The target is a helix-turn-helix transcriptional regulator from Gammaproteobacteria, or possibly one domain of it, and the binder is an antibody Fv.

Target sequence: MVHISFSRNFKSANGISFNTWLINARLNQSLELLESTNLAVTEVSEKAGFSSEQIYRKHFVQKYGIAPKAWKKMFKSKSTR

Starting design: VH: QVQLVQSGAEVKKPGSSVKVSCKASGGTFSDYSISWVRQAPGQGLEWMGGIFLEYDVTNYAQKFQGRVTITADESTSTAYMELSSLRSEDTAVYYCARAFESGPLWAFDYWGRGTLVTVSS VL: DIQMTQSPSTLSASVGDRVTITCRASEGIIFFLAWYQQKPGKAPKLLIYKASFLESGVPSRFSGSRSGTEFTLTISSLQPDDFATYYCQQNLVVPLTFGGGTKVEIK

Folding the sequences together gives this model.
Amino acid sequence: MVHISFSRNFKSANGISFNTWLINARLNQSLELLESTNLAVTEVSEKAGFSSEQIYRKHFVQKYGIAPKAWKKMFKSKSTR
Amino acid sequence: QVQLVQSGAEVKKPGSSVKVSCKASGGTFSDYSISWVRQAPGQGLEWMGGIFLEYDVTNYAQKFQGRVTITADESTSTAYMELSSLRSEDTAVYYCARAFESGPLWAFDYWGRGTLVTVSS
Amino acid sequence: DIQMTQSPSTLSASVGDRVTITCRASEGIIFFLAWYQQKPGKAPKLLIYKASFLESGVPSRFSGSRSGTEFTLTISSLQPDDFATYYCQQNLVVPLTFGGGTKVEIK
């Protein structure tokens, strides 16, 4: 449980809330998993630390503009010119 | 050979709307995304939004929220960008650009020549 | 939004000079960085994608590199055709964002 003064201090020092920072860290980990493994999106979400695939998908789409399944398909099948 | 042909220059009054077209030829239209990037006179590049045809995804920059609509007509291989509630600061060259398929998302390997939109009273 | 801080804004150089342009992302973007060249009255042209890969047809005097969130475009020996404005672009996080540009002018 994050203390109120910790949350204010974190945002002041880092320019974003701790919760946002944590979500971003989990999303970044999920990109590595999508690139380096053949794990299903459900497994990627769990290993990246999200409580559900639904929450993972929401945040992923908000940040990267495309669903994780589509990212995985695009990155792996269209990586050459 | 991939080519993006944009509609011609437009002169608009404040408060009106403009719709710019971008016709793609060469390659398969549904295999890539089309983005819209604008450039005000003497200024830098600004991404407005894009449409990923294969994935049926449309994204907008927050700055243009509620004012920009990006669509595509697959049968004519044409993308459209409509910007409403025009202001003088919307005077710019509007480019369409294709996302680079073999690289990371949103790298633009082909660009239209641009469409000048002038907003004046 | 990810801010792309590009420097310098203007650079004066002579033919044959080594030119270095930098771009810093306000957040981690891994290798999702592209470089474009733009000449007056023309659309931008892709030079570098994935921070360091040359687009087809781009001369080998152009190179890109990454150190953390700092990205560099280098022209090893400037040619007359290289006087232009250069833009970096991050292409990981929506909205996609460009640096402010670097105009390379003849000294």

The starting site is mainly helical. It combines a hydrophobic patch on the target (Tyr64, Ile66, Ala70, Trp71 and Met74) with the basic residues Lys63, Lys73, Lys78 and the C-terminal Arg81. Residues are numbered sequentially along each chain, not by an antibody scheme. All structures and effects on binding are computed estimates, presumably reasonable but never measured. The starting design serves as the first lead.

## Design 1: heavy-chain D109Y

The calculation is indifferent to heavy-chain D109Y, in CDR-H3. Asp109 forms a salt bridge with the target's Arg81, whereas tyrosine rests against that residue. The charge pair appears replaceable, and the starting design remains the lead.

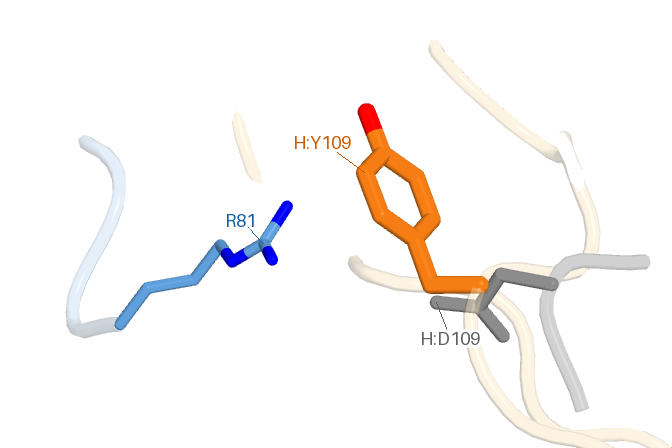
Heavy-chain D109Y beside target Arg81, with the old side chain gray, the new one orange and target residues blue. Dashes in these pictures mark polar contacts in a single prediction; the text counts only contacts that most of the models share.

## Design 2: light-chain F32Y

Light-chain F32Y, in CDR-L1, is neither favored nor disfavored. The ring stays against the target's Trp71, and the added hydroxyl hydrogen-bonds to target Glu35. That bond may only repay the cost of taking both groups out of water. Phe32 is kept.

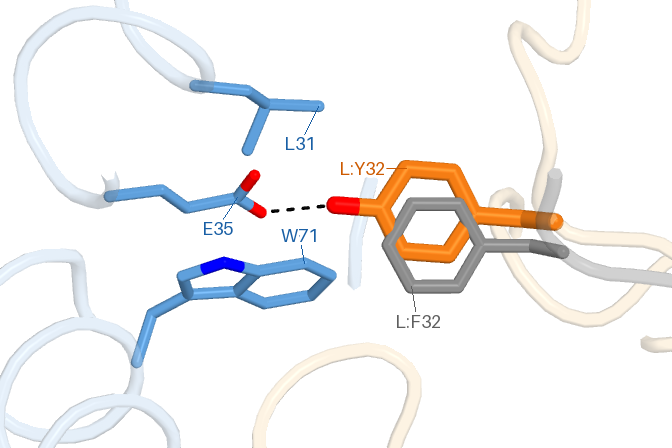
Light-chain F32Y with target Leu31, Glu35 and Trp71.

## Design 3: light-chain L92F

The calculation disfavors light-chain L92F, in CDR-L3. Leu92 lies against the target's Tyr64 and Trp71, but the variant yields no reliable placement on the target. A larger, rigid ring may fit poorly beside these aromatics. Leucine stays.

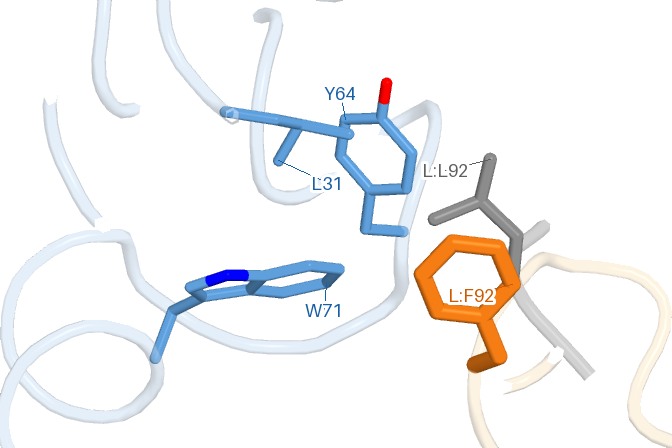
Light-chain L92F with target Leu31, Tyr64 and Trp71.

## Design 4: heavy-chain S102D

Heavy-chain S102D, in CDR-H3, is disfavored and is dropped. Ser102 touches the target's Arg81 and hydrogen-bonds to its backbone, while the aspartate variant cannot be placed with confidence. An acid might seem suited to this basic tail, but it may be unable to reproduce a bond donated by serine's hydroxyl.

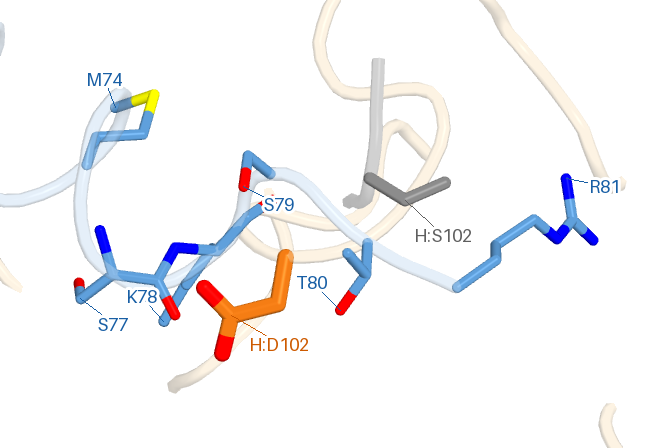
Heavy-chain S102D laid onto the earlier design's pose, with target Met74 and Ser77 through Arg81.

## Design 5: heavy-chain Y110E

With heavy-chain Y110E, in CDR-H3, the prediction is essentially unchanged. Neither tyrosine nor glutamate holds a stable contact with the target, so the added charge seems to find no partner. The lead is unchanged.

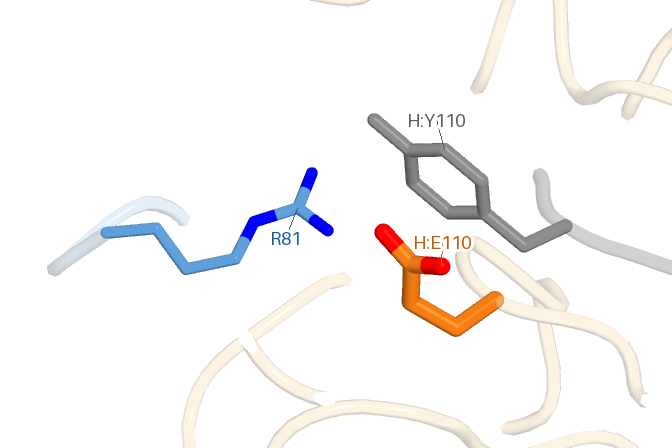
Heavy-chain Y110E with target Arg81.

## Design 6: light-chain F31Y

Light-chain F31Y, in CDR-L1, is favored by the calculation and gives a new lead. Phe31 only grazes the target's Glu35, whereas tyrosine lies against it and forms a hydrogen bond. The hydroxyl probably turns a marginal contact into a useful one by giving the carboxylate a donor.

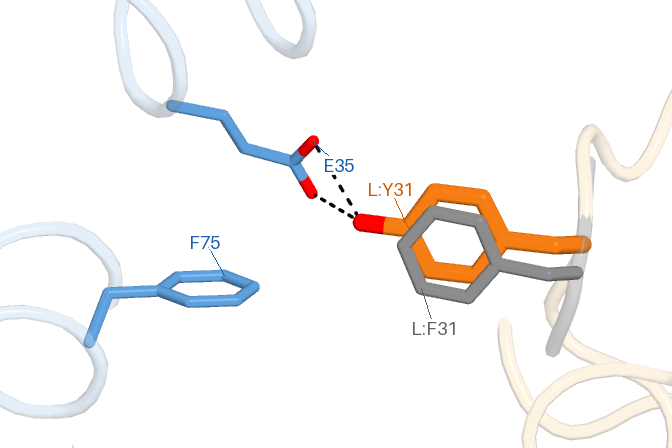
Light-chain F31Y with target Glu35 and Phe75.

## Design 7: heavy-chain L105Y and D109G

The calculation favors heavy-chain L105Y with D109G, both in CDR-H3, and the pair is carried forward. In the preceding lead, Leu105 and Asp109 have already lost their steady target contacts, and neither replacement makes one. Elsewhere, light-chain Glu55 regains a salt bridge with the target's Arg81. An indirect effect on loop shape is possible, but the local contacts do not explain the gain, and neither substitution can be credited alone.

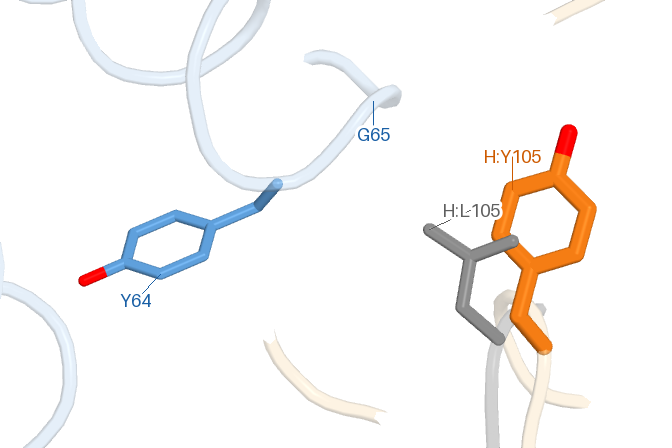
Heavy-chain L105Y with target Tyr64 and Gly65.

## Design 8: heavy-chain E54Q and light-chain L92S

Combining heavy-chain E54Q, in CDR-H2, with light-chain L92S is disfavored, and neither is kept. Glu54 forms a salt bridge with the target's Lys73, which neutral glutamine hardly reaches. Leu92 contacts target Leu31, Tyr64 and Trp71, while the smaller serine retains only Tyr64. Either loss could be responsible, although the result is consistent with design 3 in suggesting that position 92 suits a medium-sized hydrophobic residue.

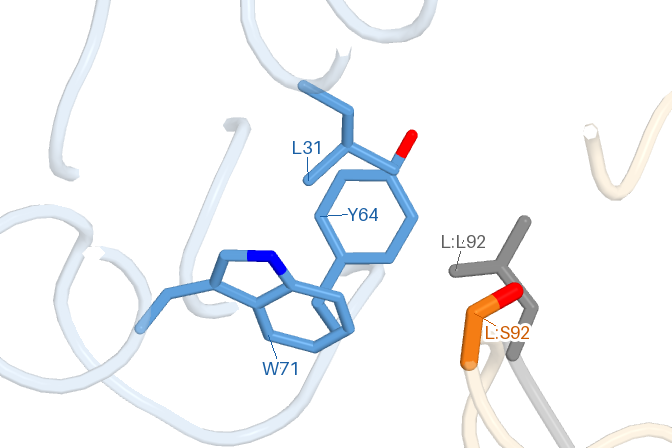
Light-chain L92S with target Leu31, Tyr64 and Trp71.

## Design 9: light-chain Y31A

The calculation disfavors light-chain Y31A, so Tyr31 is retained. Alanine loses both the hydrogen bond and the packing with the target's Glu35, and the binder shifts. New contacts from heavy-chain Phe52 to target Ile66 and from light-chain Phe32 to target Phe75 do not make up the difference. Tyrosine's advantage over both alanine and phenylalanine suggests a need for reach together with a donor.

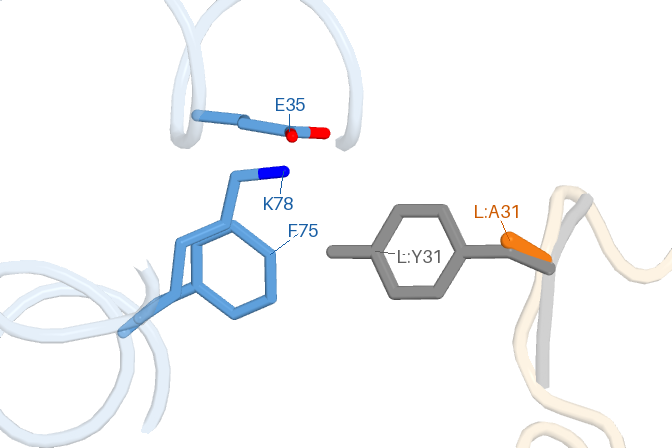
Light-chain Y31A with target Glu35, Phe75 and Lys78.

## Design 10: heavy-chain F100W and G103M

Heavy-chain F100W and G103M, both in CDR-H3, together come out about level with the current lead. Tryptophan rests on the target's Arg81 as phenylalanine does. Methionine reaches target Trp71, Met74 and Phe75, where glycine only brushes Met74. The contacts do not explain why this extra hydrophobic packing brings no gain, and the substitutions could offset each other. Neither is adopted.

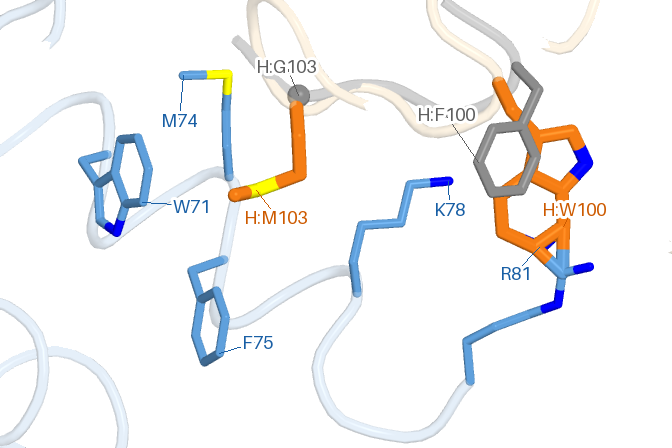
Heavy-chain G103M and F100W with target Trp71, Met74, Phe75, Lys78 and Arg81.

## Design 11: heavy-chain Y55K

Heavy-chain Y55K, in CDR-H2, is strongly disfavored by the calculation. Tyr55 covers the target's Ile66, Ala70 and Met74, whereas lysine makes no lasting contact. The binder moves, and heavy-chain Phe52 loses target Met74. Heavy-chain Tyr105 picks up that residue and light-chain Val94 meets target Tyr64 and Gly65, without rescuing the design. A flexible cation is probably a poor substitute for a ring on a hydrophobic patch bordered by lysines. Tyr55 stays.

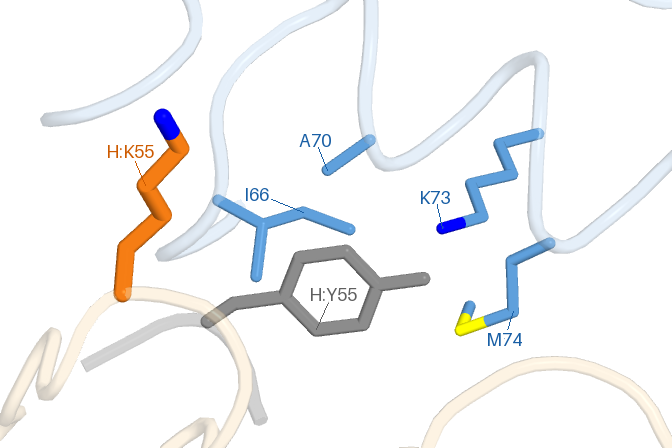
Heavy-chain Y55K with target Ile66, Ala70, Lys73 and Met74.

## Design 12: heavy-chain F52I

The calculation shows no clear preference for heavy-chain F52I, in CDR-H2, and the current lead stands. Both side chains contact the target's Met74, which suggests that a hydrophobic group suffices here without being aromatic.

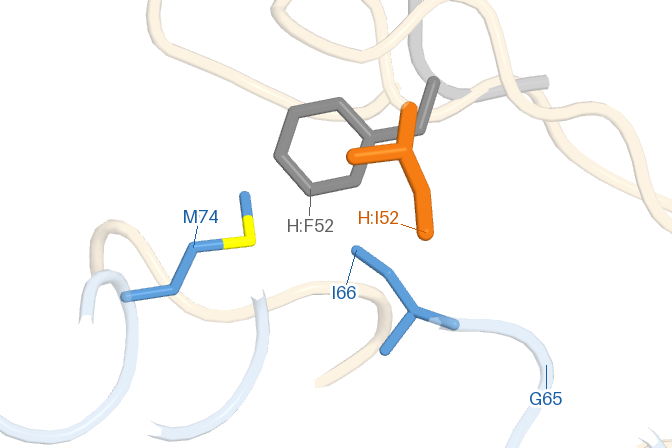
Heavy-chain F52I with target Gly65, Ile66 and Met74.

## Design 13: light-chain F32Y

Light-chain F32Y, now beside Tyr31, is again neutral and is not adopted. Tyrosine keeps the contact with target Trp71 and adds a hydrogen bond to target Glu35. Target Ile66 exchanges heavy-chain Pro104 for Phe52 as a partner, and light-chain Val94 gains target Tyr64. Since the hydroxyl brings no benefit with or without Tyr31, the ring appears to be the useful part at position 32.

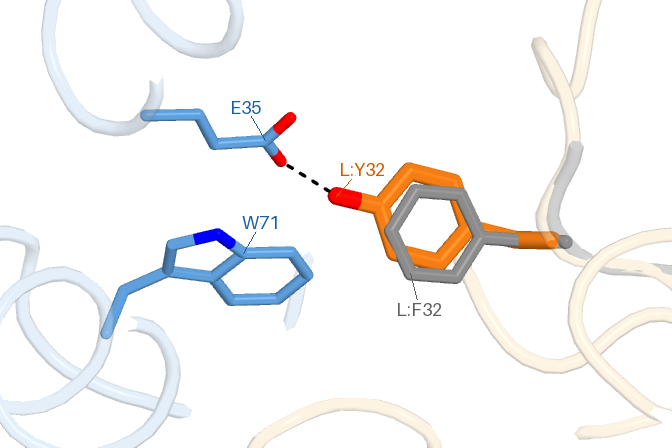
Light-chain F32Y with target Glu35 and Trp71.

## Design 14: heavy-chain Y55R and V57L

The calculation strongly disfavors heavy-chain Y55R with V57L, both in CDR-H2, and the pair is discarded. Arginine gives up tyrosine's packing on target Ile66, Ala70 and Met74 and sits near the like-charged target Arg57. Leucine contacts target Val61, whereas valine lightly touches Gly65 and Ile66.

Heavy-chain Pro104 also loses target Ile66 and light-chain Leu92 loses target Leu31, while light-chain Val94 gains target Tyr64 and Gly65. Design 11 makes the change at position 55 the likelier cause, although V57L is not tested alone.

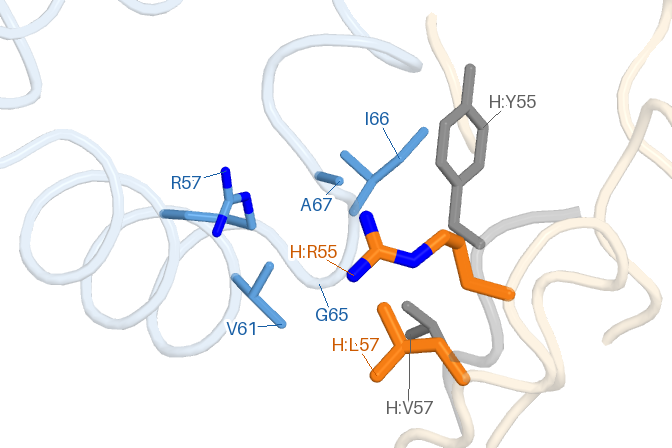
Heavy-chain Y55R and V57L, with the old binder laid onto the new pose, near target Arg57, Val61, Gly65, Ile66 and Ala67.

## Design 15: light-chain I30R

Light-chain I30R, in CDR-L1, is favored, and this design becomes the current lead. Arginine preserves isoleucine's contact with the target's Leu31 and adds salt bridges to target Glu32 and Glu35. Its long hydrocarbon stem and charged tip plausibly suit a helix face that is both hydrophobic and acidic.

Light-chain Phe32 also gains target Phe75. The design is preferred even though heavy-chain Phe100 and light-chain Glu55 both lose their contacts with target Arg81.

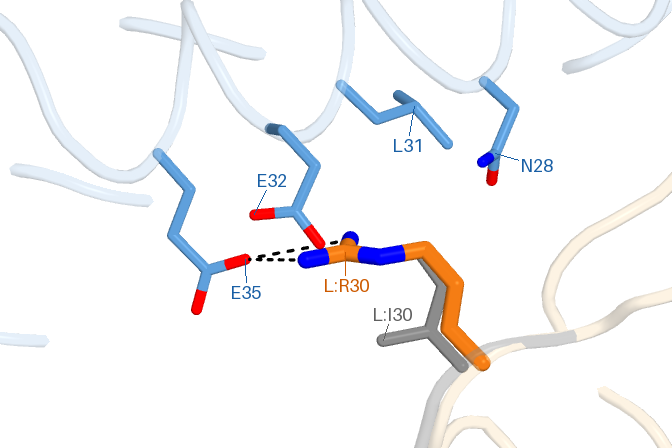
Light-chain I30R with target Asn28, Leu31, Glu32 and Glu35.

## Design 16: light-chain F53T

Light-chain F53T, in CDR-L2, makes little difference to the calculation and is not kept. Neither residue steadily engages the target, so the position appears peripheral. Heavy-chain Phe100 returns to target Arg81 without evident benefit.

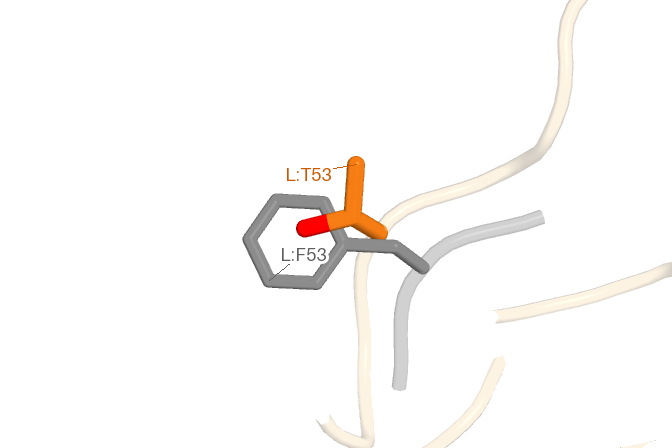
Light-chain F53T, with no target residue close enough to be drawn.

## Design 17: heavy-chain E101D

For heavy-chain E101D, in CDR-H3, the outcome is about even, and Glu101 stays. The shorter acid trades a salt bridge with the target's Arg81 for packing and a hydrogen bond with target Ser79. Arg81 instead engages heavy-chain Phe100 and Tyr110 and light-chain Glu55, while light-chain Phe32 loses target Phe75. The target's tail seems to accept several comparable arrangements.

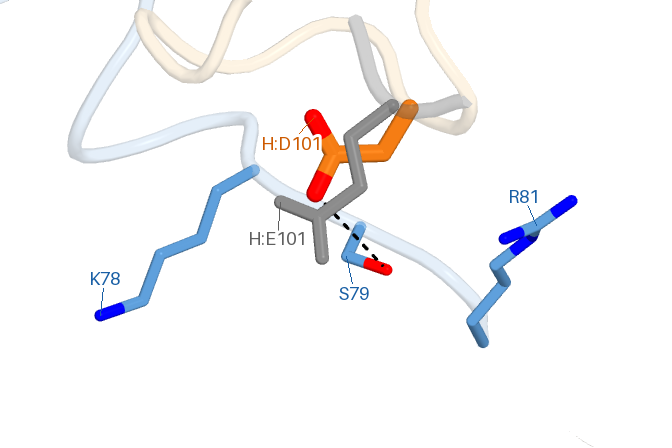
Heavy-chain E101D with target Lys78, Ser79 and Arg81.

## Design 18: light-chain R30H

The calculation disfavors light-chain R30H, and arginine is retained. Histidine contacts and hydrogen-bonds to the target's Asn28, but gives up the packing on Leu31 and the salt bridges to Glu32 and Glu35. Shorter and mostly uncharged at neutral pH, it probably cannot serve the hydrophobic and acidic groups as arginine does.

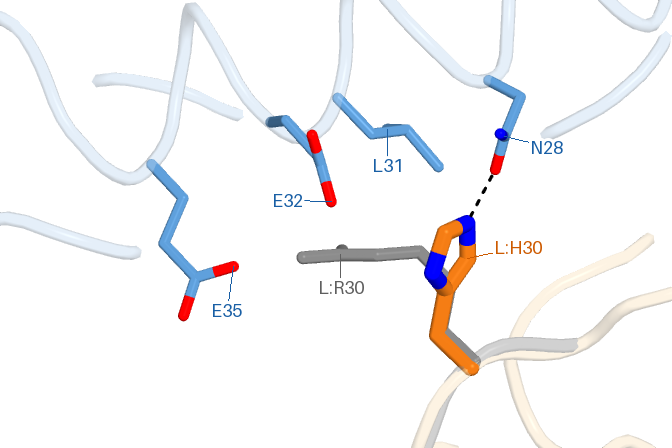
Light-chain R30H with target Asn28, Leu31, Glu32 and Glu35.

## Overall result

Design 15 is the best overall, carrying light-chain I30R and F31Y and heavy-chain L105Y and D109G. The calculation favors it over the starting design by a wide margin, and its interface is predicted with moderate confidence.

Final design: VH: QVQLVQSGAEVKKPGSSVKVSCKASGGTFSDYSISWVRQAPGQGLEWMGGIFLEYDVTNYAQKFQGRVTITADESTSTAYMELSSLRSEDTAVYYCARAFESGPYWAFGYWGRGTLVTVSS VL: DIQMTQSPSTLSASVGDRVTITCRASEGIRYFLAWYQQKPGKAPKLLIYKASFLESGVPSRFSGSRSGTEFTLTISSLQPDDFATYYCQQNLVVPLTFGGGTKVEIK

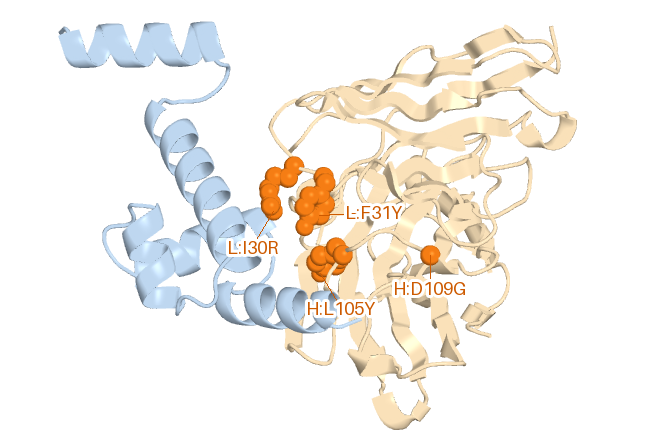
The whole final complex, with the target pale blue, the binder pale orange and side chains that differ from the start as orange spheres.

## What the predictions favor

On the target helix bearing Leu31, Glu32 and Glu35, the predictions favor a long cation at light-chain position 30 and a ring with a hydrogen-bond donor at position 31, here arginine and tyrosine.

Across the hydrophobic patch, they favor tyrosine at heavy-chain position 55, covering target Ile66, Ala70 and Met74, and leucine at light-chain position 92, against target Leu31, Tyr64 and Trp71. Either phenylalanine or tyrosine serves at light-chain position 32, and either phenylalanine or isoleucine at heavy-chain position 52. The modelled interface also keeps contacts that no substitution tests: light-chain Glu27 forms a salt bridge with target Lys63, light-chain Val94 bonds to that residue backbone to backbone, and heavy-chain Asn59 bonds to the backbone of target Gly65.

The predictions argue most strongly against a cation at heavy-chain position 55. They also disfavor histidine at light-chain position 30, alanine at 31, phenylalanine and possibly serine at 92, and aspartate at heavy-chain position 102. Contacts with target Arg81 come and go with little consistent effect, so the predictions favor preserving the hydrophobic packing and complementing the acidic helix over adding contacts to the tail.